A nanobody against an Lrp family regulator

The target is a DNA-binding transcriptional regulator of the Lrp family from Rhizobiaceae, and the sequence used may represent just one domain.

Target sequence: MKPIFVQLQCAPGKTYEVADAIYKKEIVSEMYSTSGDYDLLIKVYVEEGEDIGKFINDNIATVPGISRSLTTLTFNAF

The starting nanobody (VHH) is: QVQLQESGGGLVQAGGSLRLSCAASGRTSSIKSMAWFRQTPGKEREFVAAISLDKPVILYADSVKGRLTISRGNAKNTVSLQMNVLKPDDTAVYYCAASSEFLPSDADYWGQGTQVTVSS

Residues are numbered sequentially along each chain, not by an antibody scheme. All structures and outcomes here are computed predictions, and none has been measured in the laboratory.

The site combines a helical face of the target, including Y16, A19, D20, Y23 and K24, with the neighbouring strand from S29 to S33 and nearby V28, T34, D39 and L40. The nanobody's CDR2 runs alongside that strand, while CDR3 lies against the helix. Each variant is built on and compared with the template, the best design up to that point. Mutations are always in the nanobody.

The first variant combines V57F in CDR2 with F102S in CDR3. V57 rests against the target's Y23 and M31, and F102 also meets Y23. Predicted binding is essentially unchanged, and neither mutation is kept. F57 extends to the target's V28 and E30, and the backbone of S102 hydrogen-bonds to Y23, but the nanobody's K55 loses its hold on Y23 and V28. The gains and losses may simply cancel.

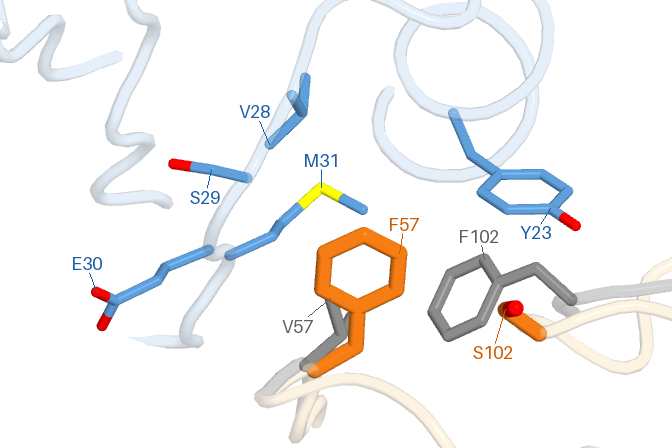
V57F and F102S near target Y23, V28, E30 and M31, with old side chains in gray, new ones in orange and target residues in blue. These views use one predicted model apiece and draw its polar contacts as dashes; a bond that most other predictions lack is treated as absent in the text.

L103I alters a CDR3 leucine that lies across the target's Y16, A19 and D20. The variant ranks level with the template, so leucine stays. Isoleucine keeps Y16 and D20 but gives up A19, suggesting that the exact shape of this side chain matters little here.

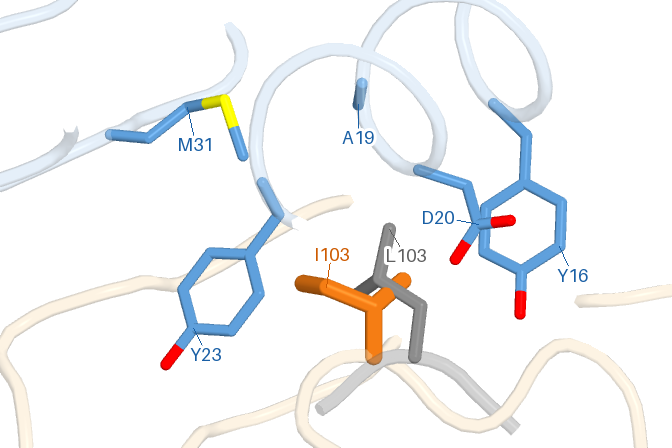
L103I beside target Y16, A19, D20 and Y23.

L59V shortens a CDR2 residue that contacts A19 on the target's helix and M31 on its strand. Predicted binding is much stronger, and this becomes the template. V59 keeps A19 and trades M31 for Y16. Valine is compact and favors an extended backbone, so it probably fits between helix and strand more comfortably while keeping the spot nonpolar.

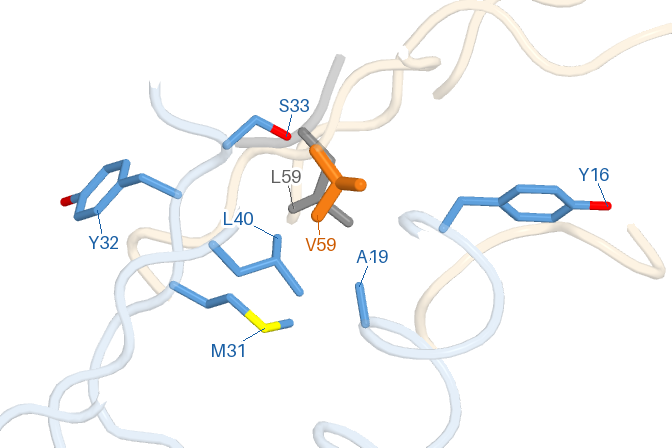
L59V among target Y16, A19, M31, S33 and L40.

Next comes L103V, in a template where the leucine's steady partner is the target's D20. The ranking hardly moves, and the mutation is dropped. Valine only grazes the target's Y16 and D20, so at this stage close packing at position 103 seems to contribute little.

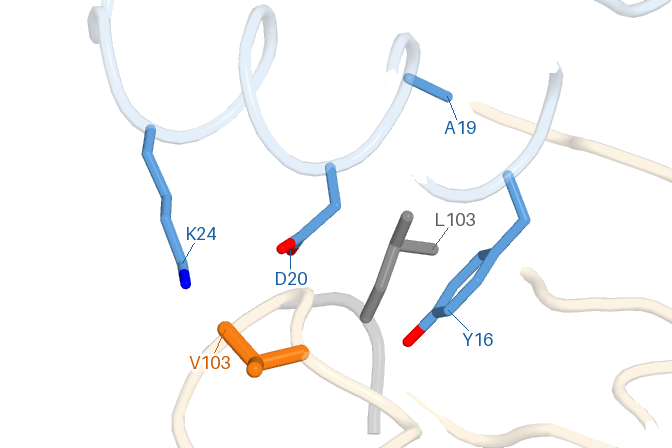
L103V with target Y16, A19, D20 and K24.

S33T in CDR1 is then paired with F102S. The nanobody's S33 has no consistent contact with the target, while F102 leans on the target's Y23. This variant ranks better, and both mutations are carried forward. T33 now meets Y23, as does the nanobody's L103, and S102 lies against the target's K24. The backbone of the nanobody's P104 also gains a hydrogen bond to the target's Y16. Removing the phenyl ring may let CDR3 settle along the helix while threonine's methyl group helps cover Y23, but neither mutation is tested alone, so the credit belongs to the pair.

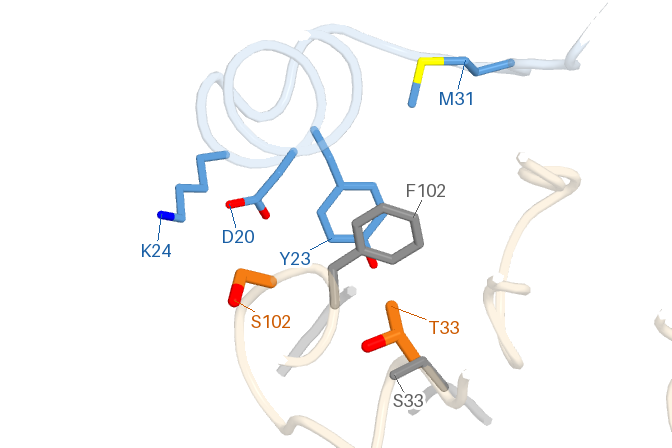
S33T and F102S around target D20, Y23, K24 and M31.

I58G removes the side chain from a CDR2 residue whose backbone hydrogen-bonds to the target's M31 and S33. Predicted binding is far weaker, and isoleucine is retained. The variant cannot be placed on the target with confidence, so there are no new contacts to interpret. Glycine could in principle make the same backbone bonds, but its flexibility probably undermines the strand that presents them.

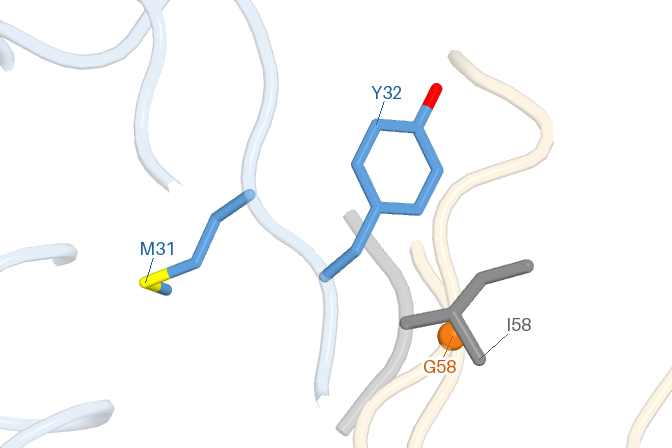
I58G near target M31 and Y32, with the variant superimposed on the template's pose.

I58A leaves a methyl group at the same position, where isoleucine pairs with the target's M31 and S33. It too ranks far worse and is discarded, again without a reliable binding pose. Glycine's flexibility therefore cannot be the whole explanation. The position seems to need a substantial side chain, perhaps to support the strand and shield its hydrogen bonds from water.

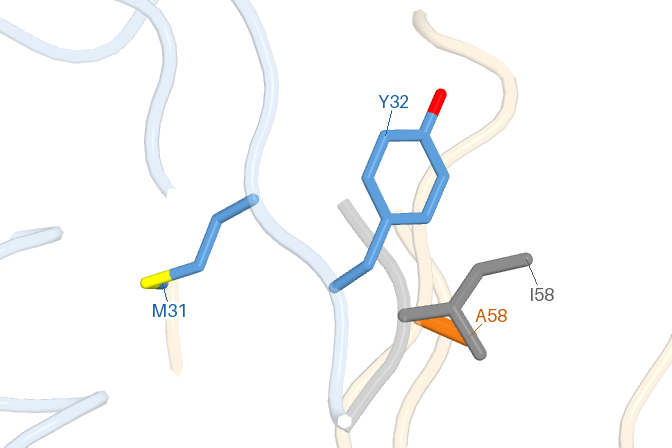
I58A overlaid on the template's pose, beside target M31 and Y32.

L103P replaces a leucine that now spans the target's Y16, A19, D20 and Y23 and makes a backbone hydrogen bond to D20. Predicted binding weakens, and the template stands. Proline touches D20 and K24 but loses the hydrogen bond and the other contacts. The nanobody's F37 also leaves Y16, and S102 leaves K24, although S52 gains a hydrogen bond to Y23. With its constrained backbone and no amide hydrogen, proline probably reshapes the loop in a way that isoleucine and valine did not.

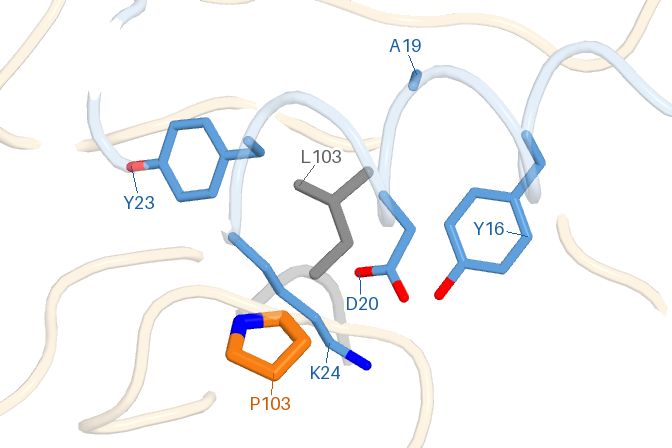
L103P against target Y16, A19, D20, Y23 and K24.

P56S changes a CDR2 proline that sits against the target's E30 and shares a backbone hydrogen bond with M31. There is no appreciable change in rank, and proline remains. Serine preserves both interactions, and the nanobody's I58 picks up the target's Y32. The proline ring is apparently dispensable for this pairing.

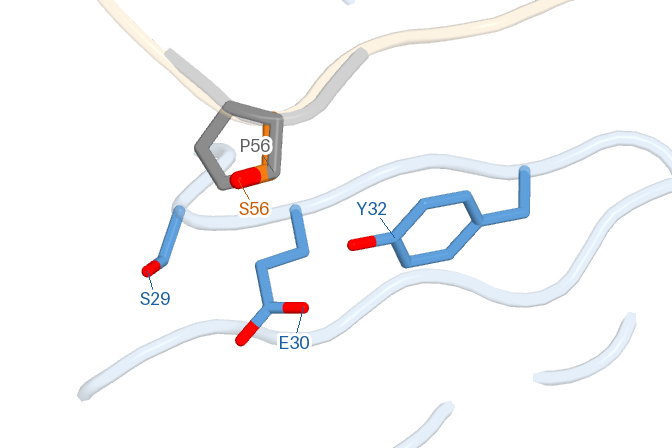
P56S next to target S29, E30 and Y32.

I58F puts an aromatic ring on the residue that bonds through its backbone to the target's M31 and S33. Predicted binding is stronger, and the variant becomes the template. F58 keeps those bonds and adds contact with the target's Y32, although the nanobody's V59 loses touch with L40. A broad nonpolar ring against the tyrosine is the likely benefit, consistent with the poor showing of glycine and alanine.

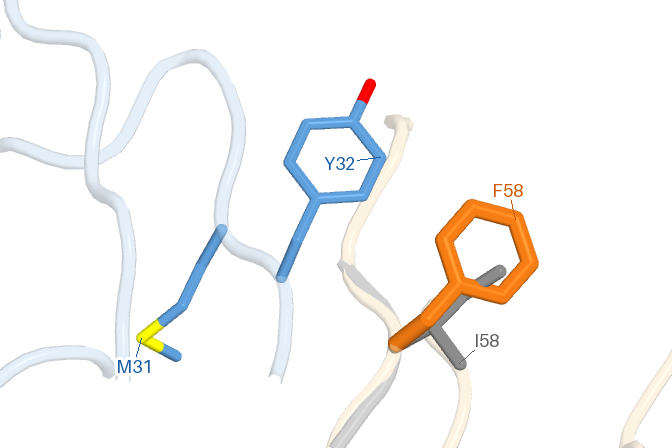
I58F alongside target M31 and Y32.

F58T swaps that ring, with its contact to the target's Y32, for a small polar side chain. The variant ranks worse, so phenylalanine stays. The backbone bonds to the target's M31 and S33 survive, but the Y32 contact disappears. Threonine suits strands well, which suggests that strand preference can preserve the pairing while nonpolar bulk adds something further.

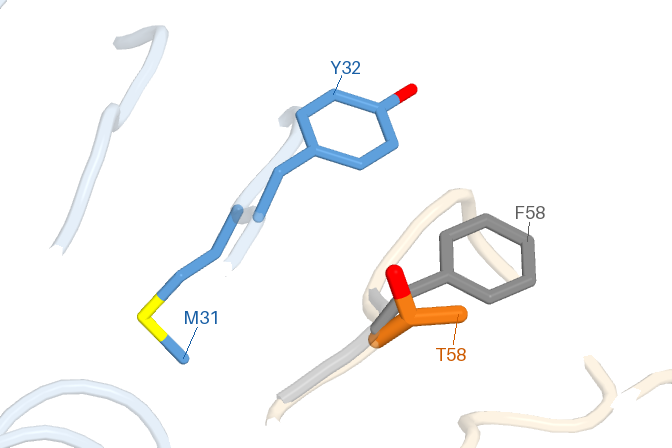
F58T with target M31 and Y32.

L103V returns together with S105T. L103 covers the target's Y16, A19, D20 and Y23, whereas S105 makes no lasting contact. Predicted binding is much weaker, and both mutations are dropped. V103 retains Y23 and D20, including the hydrogen bond, but loses Y16 and A19. T105 moves against the target's Y16 and E17, and despite some new contacts from CDR2, the nanobody's F37 and P104 both lose Y16. Disturbance around that tyrosine is a plausible cause. L103V was neutral earlier, but in a template where leucine did less, so S105T cannot take the blame alone.

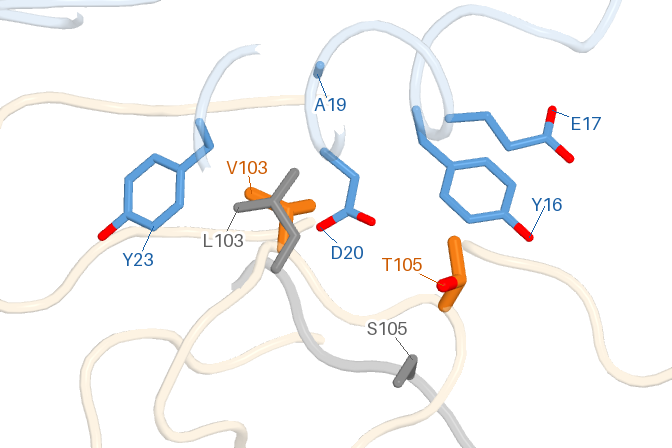
L103V and S105T near target Y16, E17, A19, D20 and Y23.

D54W and P56H bring larger rings into CDR2. D54 only brushes the target's Y23, and P56 has its E30 contact and backbone bond to M31. The pair ranks worse and is not adopted. W54 finds no steady partner, H56 keeps proline's interactions, and the nanobody's S52 gains a hydrogen bond to Y23. These contacts do not explain the decline, nor show which mutation causes it.

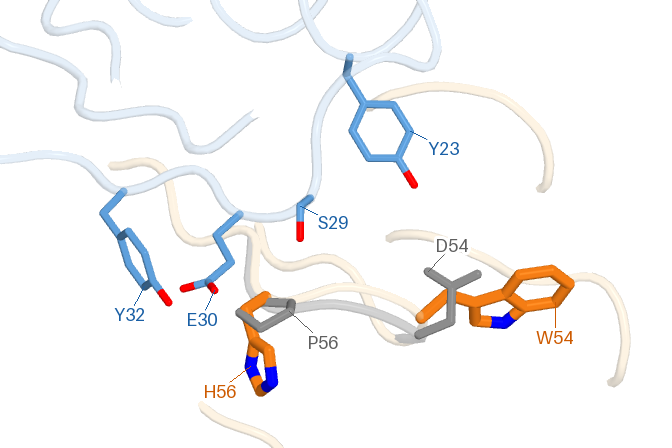
D54W and P56H with target Y23, S29, E30 and Y32.

V59T replaces a methyl group with a hydroxyl on the valine that contacts the target's A19. Predicted binding is weaker, so valine is kept. Threonine makes only glancing contact with the target's Y16, A19, M31, S33 and L40. Since the two side chains are almost the same shape, the likely problem is a polar group in a largely nonpolar recess.

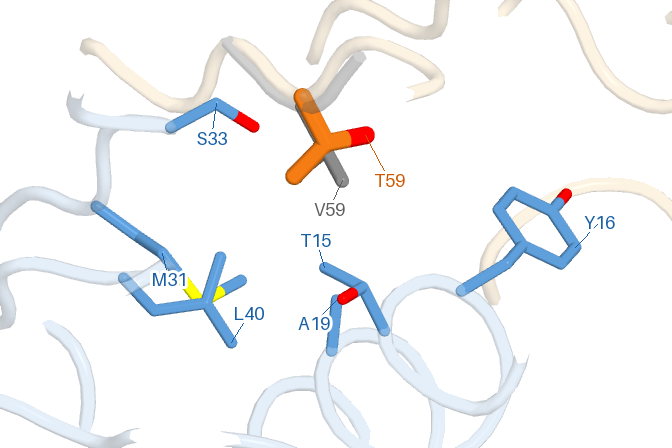
V59T surrounded by target T15, Y16, A19, M31, S33 and L40.

P56L and P104F replace a proline in each of two loops. P56 engages the target's E30 and M31, and the backbone of P104 hydrogen-bonds to Y16. This variant ranks much worse, leaving the template unchanged. L56 behaves like the proline, but CDR3 rearranges. F104 lies against Y16 and D20, with its backbone bond switched to D20, while the nanobody's F37 and L103 lose Y16. New hydrogen bonds from the nanobody's S105 and a salt bridge from its D106 to the target's K24 evidently do not compensate. The rearrangement points toward P104F, though the mutations are not separated.

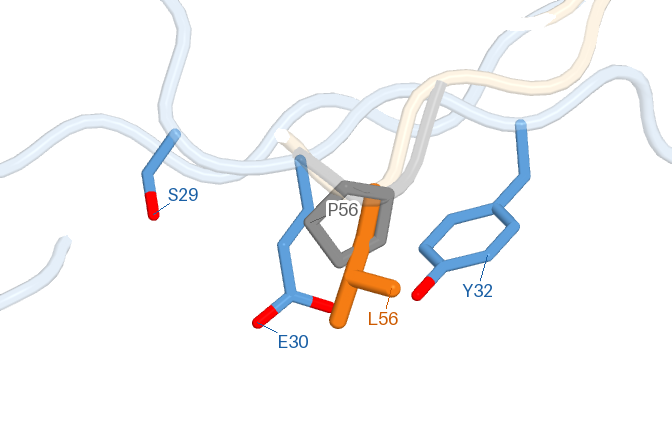
P56L beside target S29, E30 and Y32.

V57F is now made alone, enlarging the valine that touches the target's Y23 and M31. Predicted binding stays much as it was, and valine is retained. F57 keeps both partners and adds A19, while the nanobody's V59 regains the target's L40. There seems to be room for a ring here, but no clear reward for it.

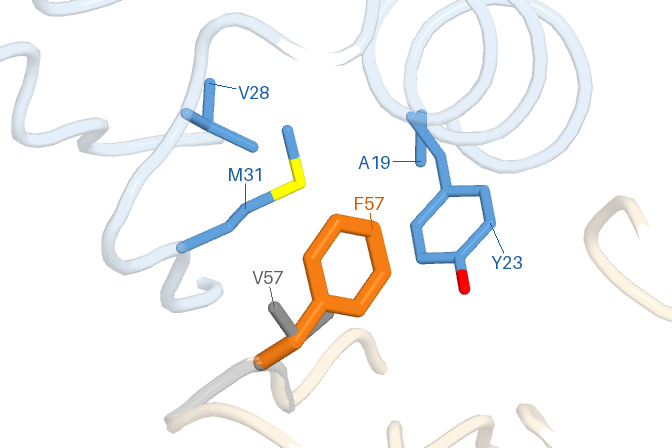
V57F among target A19, Y23, V28 and M31.

The best design overall carries S33T, I58F, L59V and F102S. It ranks far better than the starting nanobody, and its interface is modelled with confidence.

Final sequence: QVQLQESGGGLVQAGGSLRLSCAASGRTSSIKTMAWFRQTPGKEREFVAAISLDKPVFVYADSVKGRLTISRGNAKNTVSLQMNVLKPDDTAVYYCAASSESLPSDADYWGQGTQVTVSS

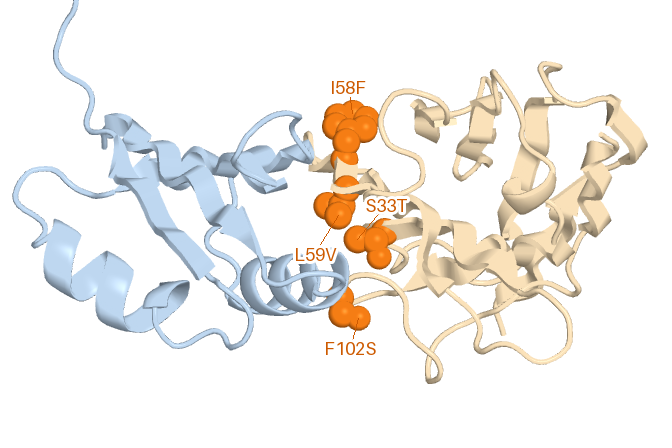
The final complex, with the target in pale blue, the nanobody in pale orange and side chains that differ from the start as orange spheres.

The predictions favor a binder that pairs with the target's strand while covering the adjacent helix. The backbones of nanobody residues 56, 58 and 60 hydrogen-bond to the target's M31 and S33, and framework K65, never varied, reaches T34 and forms a salt bridge with D39. Position 58 does best with a large nonpolar side chain, phenylalanine against the target's Y32, and position 59 with a compact nonpolar one, valine against A19. Position 56 accepts serine and position 57 phenylalanine, without gain.

On the helix, the favored arrangement has T33 against the target's Y23 and a small S102 beside K24, taken as a pair. L103 spans the helical face, and F37, F47 and the backbone of P104 hold the target's Y16. The predictions argue against small residues at 58, leucine or a polar group at 59, proline at 103, and CDR3 changes that pull F37 away from Y16, even when they bring new contacts elsewhere.